Engineer: The target is a bacterial methylmalonyl-CoA epimerase: MDVTRIDQIAIAVHDLDDALEFYERAFGLTPEYRERVDSDGVEEAMLNVGGVYIQLLQATRDDSPIARYLAKNGPGLHHLGFGVDSVSGALEHLRDEGVALIDEAPRPGGGGHTVAFVHPKGTGGVLVELVEDPGESDANGH

The starting minibinder is: MGRSSPRYQARVLLADFLREELRELRALAAREGLDDADVSIMLLDAGKEFVRENGITVLTPLEVYWFMQDVMDGEEEEFLEAIA

Predicted starting complex, target first:
Amino acid sequence: MDVTRIDQIAIAVHDLDDALEFYERAFGLTPEYRERVDSDGVEEAMLNVGGVYIQLLQATRDDSPIARYLAKNGPGLHHLGFGVDSVSGALEHLRDEGVALIDEAPRPGGGGHTVAFVHPKGTGGVLVELVEDPGESDANGH
Amino acid sequence: MGRSSPRYQARVLLADFLREELRELRALAAREGLDDADVSIMLLDAGKEFVRENGITVLTPLEVYWFMQDVMDGEEEEFLEAIA
Repeated sequence: MDVTRIDQIAIAVHDLDDALEFYERAFGLTPEYRERVDSDGVEEAMLNVGGVYIQLLQATRDDSPIARYLAKNGPGLHHLGFGVDSVSGALEHLRDEGVALIDEAPRPGGGGHTVAFVHPKGTGGVLVELVEDPGESDANGH
Repeated sequence: MGRSSPRYQARVLLADFLREELRELRALAAREGLDDADVSIMLLDAGKEFVRENGITVLTPLEVYWFMQDVMDGEEEEFLEAIA
């Protein structure tokens, strides 16, 4: 399974409203959408830049992965999202190649997308999220 | 979140398990010439299995991964105190 695109660059922030105000003032960027993802303990804002999302992430509970990242590192780059045709197919391929996985199976993520995390050791220290591509009919249909 | 929350209690159980497993895996790594990356991978796998076997559904695999990193760094008790 081939990576088809960079879906998002995910950035942990302390306060989403403050970060959004800064990105609009500094870069003229406004969110395409904003969503609370309770299963991950985050609120996300997705800024579309040339077809790649800048994903700003604020923790909504003190034990979320984003809260832990912020406590250890302060604000910064949290993970990179790769678009793939099929998350289940990508996971099978990565498993066959001996790449360690965080998620063993596809799961629902933000925006209704199917996702899975890859262990950063196999990627050279980068936390990678696989994000399933939308279908072709979804791209043209409403 | 408080010490009575299911996620806090799950992490207490997981910490006890991961600390013992880490000690054993580090001993194995010393004997076999494995590095910390190998230990991290094996510890995560053990942690996910422990969570599954004990019916712990309140933690995602990513949350298990990050908490496992805290255990490897010796920071799990500080984290537990912060979210207590």

Analyst: None of these binders has been made or tested, so all structures and binding effects are predictions.

Engineer: The first trial is K48L. In binder helix 2, Lys48 hydrogen-bonds to the backbone of target Leu101 and Ile102 and forms a salt bridge with Glu104. What is your verdict?

Analyst: Neutral; predicted binding is flat. Leucine only grazes target Ile102, which also loses contact with binder Leu62. The lysine's polar bonds may add little, perhaps because water competes for them. Lys48 stays.

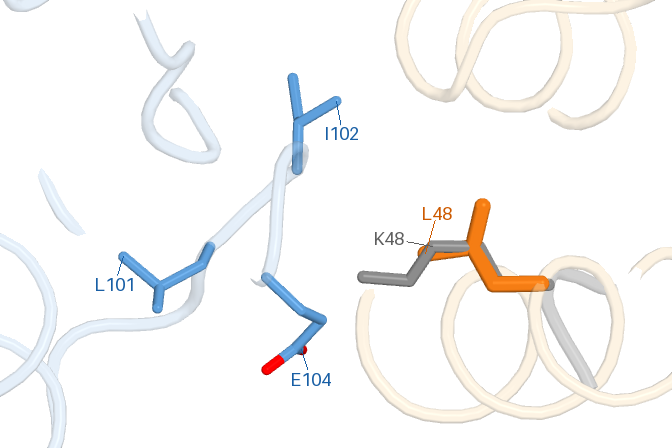
K48L beside target Leu101, Ile102 and Glu104, with the old side chain gray, the new one orange and target residues blue. These views use one predicted model apiece and draw its polar contacts as dashes; the text counts only contacts that most of the models share.

Engineer: Binder Leu44, a turn earlier, rests against target Ile102. Should L44A be considered a downgrade?

Analyst: Yes, a predicted downgrade. Alanine makes no lasting contact with the target and is probably too short to cover that hydrophobic side chain.

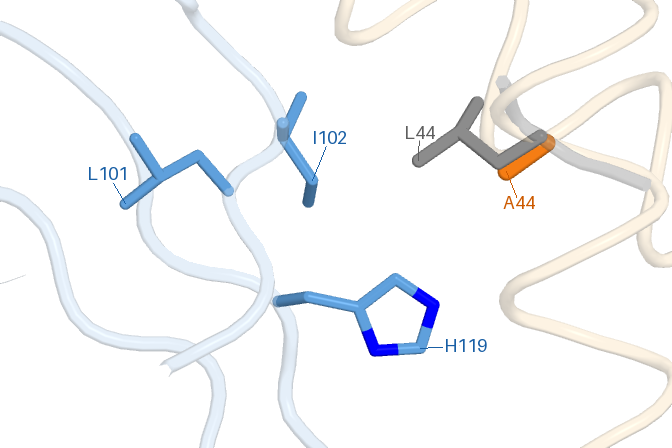
L44A with target Leu101, Ile102 and His119.

Engineer: Asp36, also in binder helix 2, has no stable contact with the target. Suppose I claim D36R makes a better binder. Agree or disagree?

Analyst: Agree, it is predicted to bind better, and this variant becomes the working design. Arginine finds no steady partner either, so the contacts don't explain the gain.

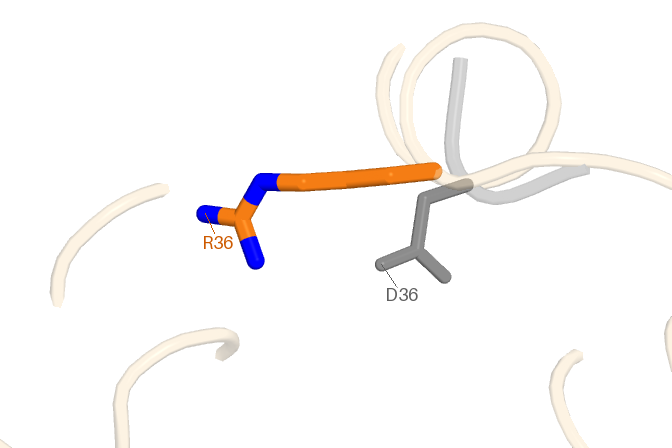
D36R, with no target residue near enough to draw.

Engineer: Nearby, binder Asp38 forms a salt bridge with target Lys121. How would D38T change the interaction?

Analyst: It is expected to weaken it. Threonine hydrogen-bonds to that lysine, but a neutral hydroxyl seems a poor substitute for an opposite charge.

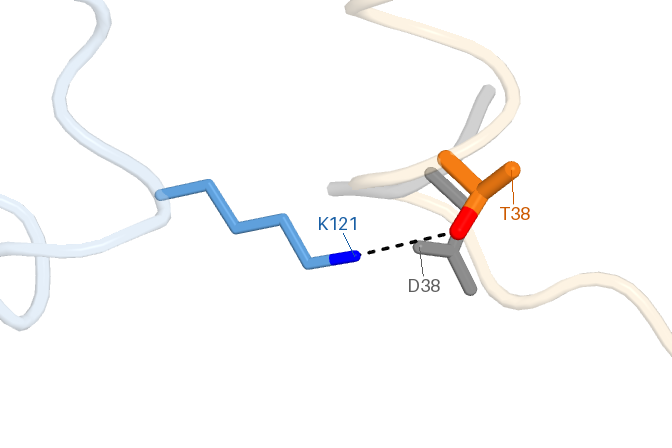
D38T beside target Lys121.

Engineer: Asp45 in binder helix 2 sits near another negative charge, target Glu104. Is binding better after D45R, or not?

Analyst: Not better; unchanged in the prediction. The like-charge pairing disappears, but arginine settles on no target residue. The repulsion may have cost little, and Asp45 stays.

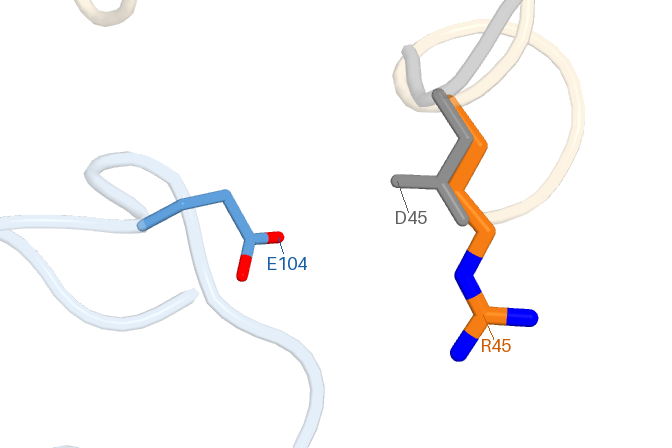
D45R beside target Glu104.

Engineer: In binder helix 3, Asp70 lies against target Arg68 and forms salt bridges with it and Lys72. What verdict would you give D70W?

Analyst: Very unfavourable; computed binding drops sharply. Tryptophan still touches Arg68, but both bridges vanish, and binder Arg7 and Arg11 lose contacts with target Arg61 and Asp63, respectively. Losing the charge probably hurts, and the bulk may disturb the fit farther away.

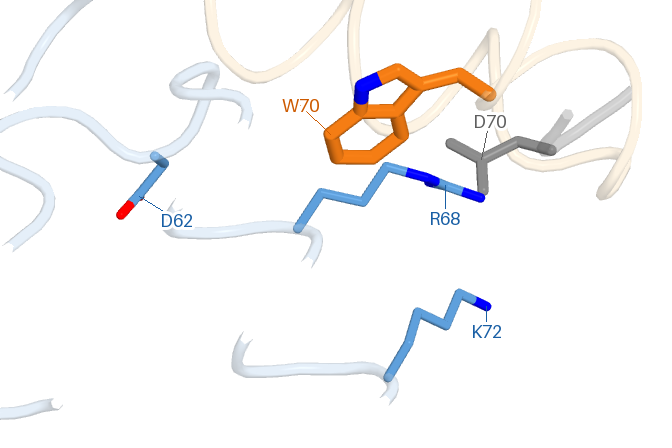
D70W with target Asp62, Arg68 and Lys72.

Engineer: Tyr65, on the same binder helix, nestles against target Ile102, His119 and Pro120. Is Y65V a downgrade from the working design?

Analyst: Yes, a downgrade in modelled binding. Valine reaches only Ile102. Binder Trp66 picks up target Pro120, but binder Asp38, Ser40 and Ile41 lose their respective links to target Lys121, His119 and Ala100. The aromatic ring appears both to fill this patch and to help seat helix 2.

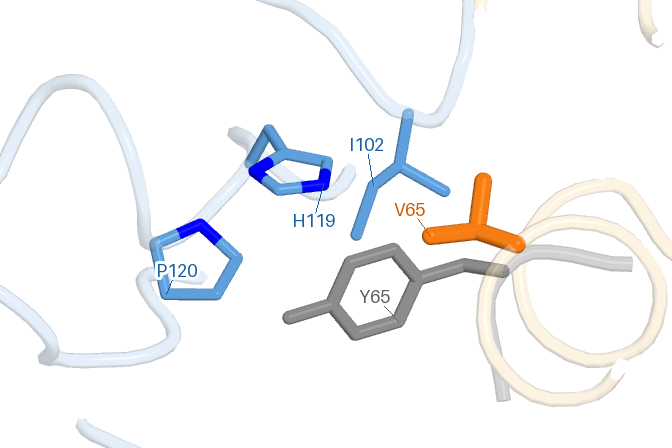
Y65V with target Ile102, His119 and Pro120.

Engineer: Arg11 in binder helix 1 leans on target Asp63, pairing with its charge and hydrogen-bonding to its backbone. My claim is that R11D binds better. Do you agree?

Analyst: I disagree; it is predicted to bind far worse. Aspartate gives up those contacts and bridges to target Arg68, which binder Asp70 no longer lies against. Placing an acid beside the target's acidic loop probably costs more than the new bridge returns.

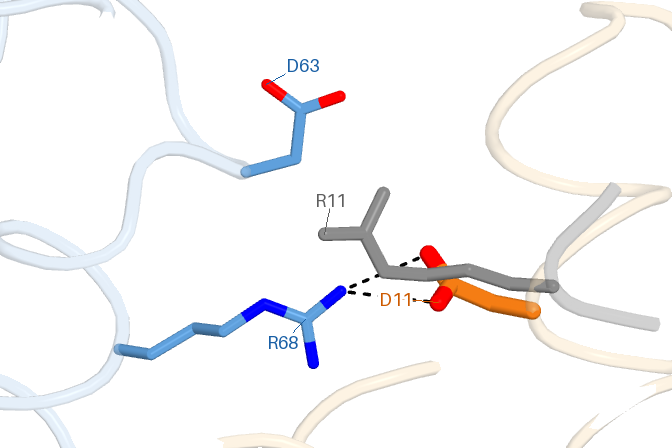
R11D with target Asp63 and Arg68.

Engineer: Back to binder Tyr65 and its patch of target Ile102, His119 and Pro120. What would Y65R do to the interaction?

Analyst: It would greatly weaken it, by the prediction. The variant has no reliable placement on the target, so new contacts can't be described. A flexible, charged side chain plausibly suits this largely nonpolar patch much less than a ring does.

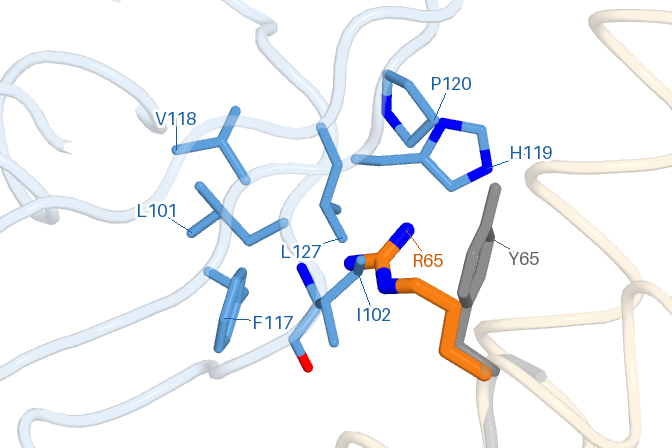
Y65R laid onto the working design's pose, with target residues including Ile102, Phe117, His119 and Pro120.

Engineer: Ile41 in binder helix 2 touches target Ala100, His119 and Lys121. Is binding better after I41V?

Analyst: Better, yes, as computed, and I41V joins D36R in the working design. Valine touches the same residues with one carbon fewer. It may fit more comfortably, though the contacts alone don't show why.

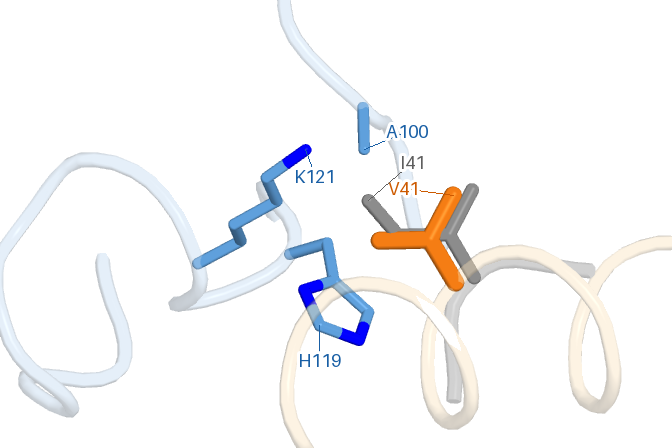
I41V with target Ala100, His119 and Lys121.

Engineer: Pro61, early in binder helix 3, sits against target Ile102 and Asp103. Your verdict on P61I?

Analyst: Unfavourable; predicted binding goes down. Isoleucine keeps Ile102 but loses Asp103, although binder Lys48 now lies against target Ile102 and Glu104. Proline's compact, rigid ring may shape this end of the helix to match the target loop.

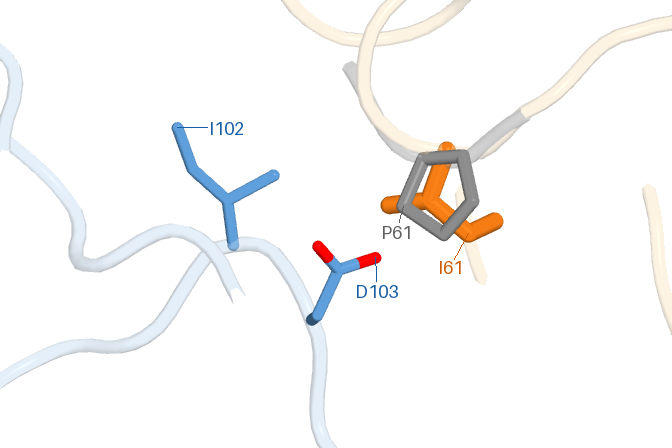
P61I with target Ile102 and Asp103.

Engineer: Ser40 in binder helix 2 hydrogen-bonds to target His119. Would you count S40V as a downgrade?

Analyst: Yes, a large predicted downgrade. Valine has no hydroxyl to make that bond and only brushes the histidine. The site seems to need a small polar group, and valine's branching may also be awkward here.

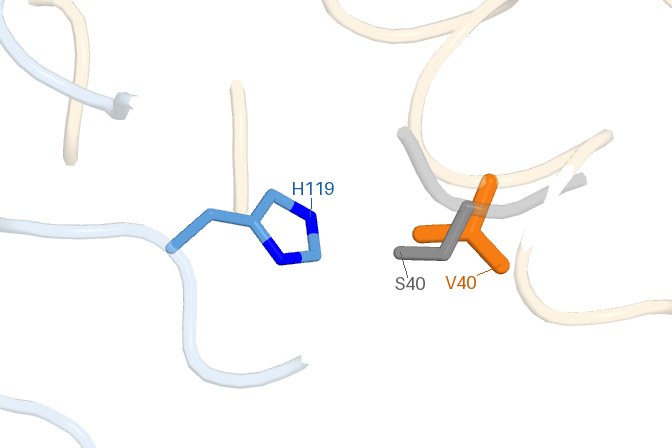
S40V beside target His119.

Engineer: Binder Arg11 holds target Asp63 through close contact, a salt bridge and a backbone hydrogen bond. Agree or disagree that R11Y improves on the working design?

Analyst: Disagree; modelled binding is about equal, so Arg11 stays. Tyrosine still touches and hydrogen-bonds to Asp63, although binder Asp70 and Glu75 lose contacts with target Arg68, and binder Ile83 with target Asp63. Taken with R11D, this suggests that a long hydrogen-bond donor can serve without a positive charge.

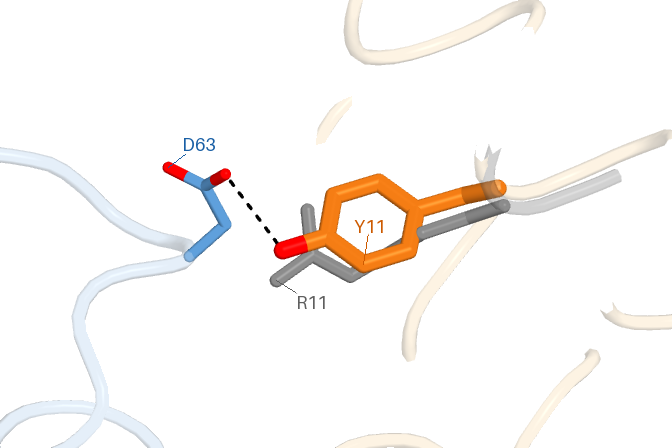
R11Y beside target Asp63.

Engineer: Trp66 in binder helix 3 lies against Pro65 and Tyr69 in a target helix. How would W66E change the interaction?

Analyst: It likely wouldn't change it, according to the prediction, and the mutation isn't kept. Glutamate retains only the Pro65 contact, so the large ring apparently brings little net benefit.

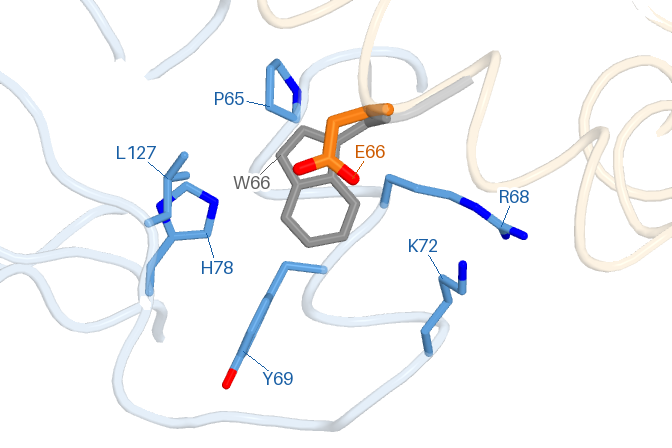
W66E with target residues including Pro65, Arg68 and Tyr69.

Engineer: Return to binder Asp70, which pairs with target Arg68 and Lys72. Does D70I improve binding, or not?

Analyst: It doesn't; computed binding is worse. Isoleucine touches Arg68 without either salt bridge. Binder Trp66 trades target Tyr69 for His78, and binder Phe79 loses target Arg68. Both uncharged replacements fare worse, which points to the negative charge as the useful feature.

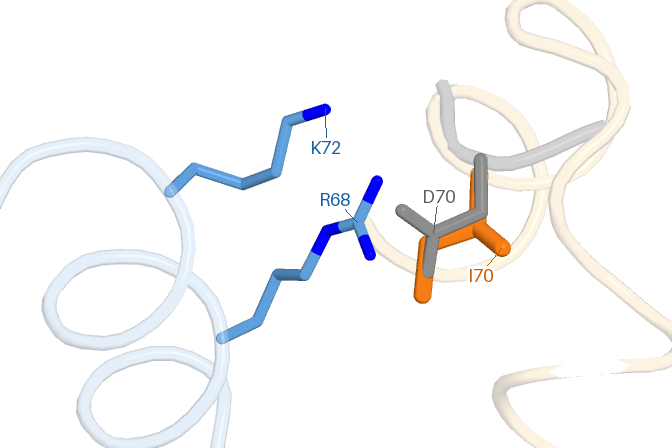
D70I with target Arg68 and Lys72.

Engineer: Glu63 in binder helix 3 bridges to target Arg61, touches target Pro65 and sits near the like charge of target Asp63. How do you judge E63D?

Analyst: Neutral; predicted binding holds level, and Glu63 stays. The shorter acid loses the bridge and only skims target Asp63 and Pro65, while binder Trp66 gains target His78. The bridge may be worth little, or reduced repulsion may offset its loss.

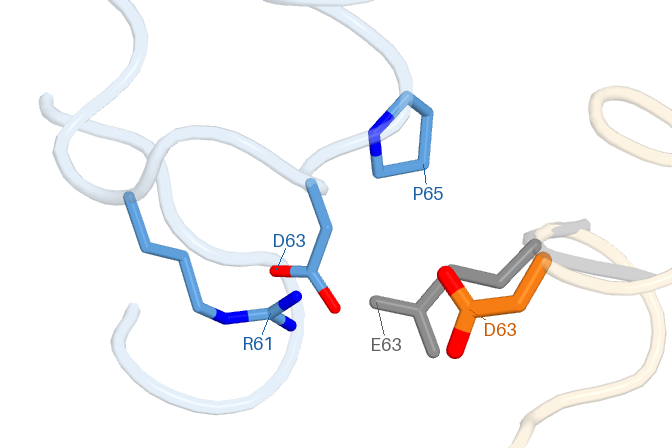
E63D with target Arg61, Asp63 and Pro65.

Engineer: Binder Trp66 still rests on target Pro65 and Tyr69. Should W66V be considered a downgrade?

Analyst: No, a predicted upgrade, and it enters the working design. Valine keeps target Pro65 and touches Arg68 in place of Tyr69. Since glutamate merely matched tryptophan, a side chain that is both compact and nonpolar may suit this helix surface better.

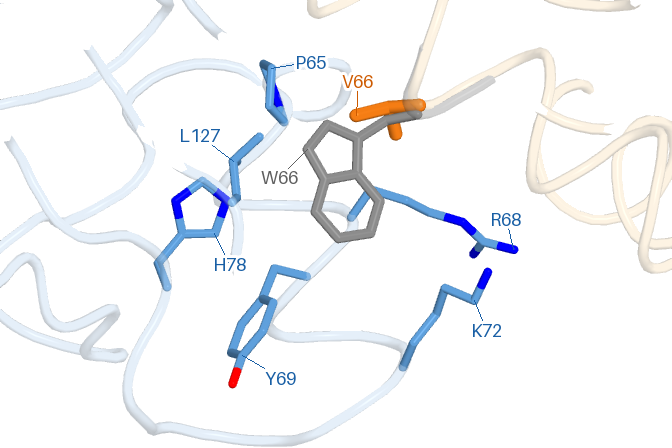
W66V with target residues including Pro65, Arg68 and Tyr69.

Engineer: Which design comes out best overall?

Analyst: D36R+I41V+W66V, which is predicted to bind far better than the start, with a confidently modelled interface. Its sequence is: MGRSSPRYQARVLLADFLREELRELRALAAREGLDRADVSVMLLDAGKEFVRENGITVLTPLEVYVFMQDVMDGEEEEFLEAIA

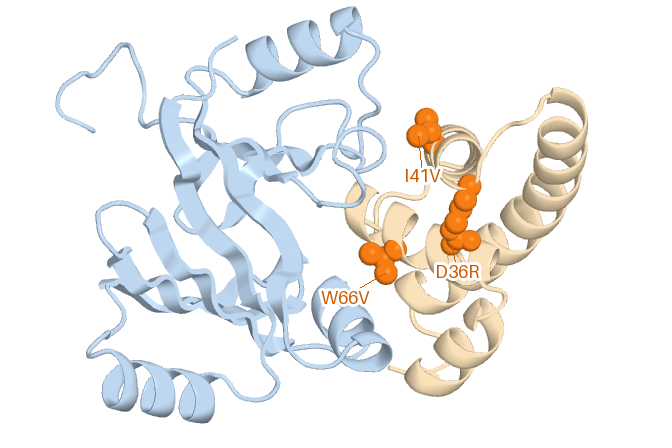
The final complex, with the target pale blue, the binder pale orange and the side chains of D36R+I41V+W66V as orange spheres.

Engineer: What does this target want from a binder?

Analyst: Against the target loops bearing Ile102 and His119, the predictions favor a close, mostly nonpolar fit: an aromatic ring at binder position 65, leucine at 44, proline at 61 and valine over isoleucine at 41. Beside these, they favor binder Ser40 for its hydrogen bond to target His119, and binder Asp38 opposite target Lys121.

Across the interface, they favor an acid at binder position 70 facing target Arg68 and Lys72, a compact hydrophobic residue at 66, and a long hydrogen-bond donor at 11 reaching target Asp63. Arginine is preferred at binder position 36 for no evident reason, while 45, 48 and 63 tolerate the mutations tried.

The binder changes to avoid, on these predictions, are an acid at 11, hydrophobic residues at 40 or 70, a small or positively charged residue at 65, trimming Leu44, swapping Pro61 for isoleucine and removing the charge at 38.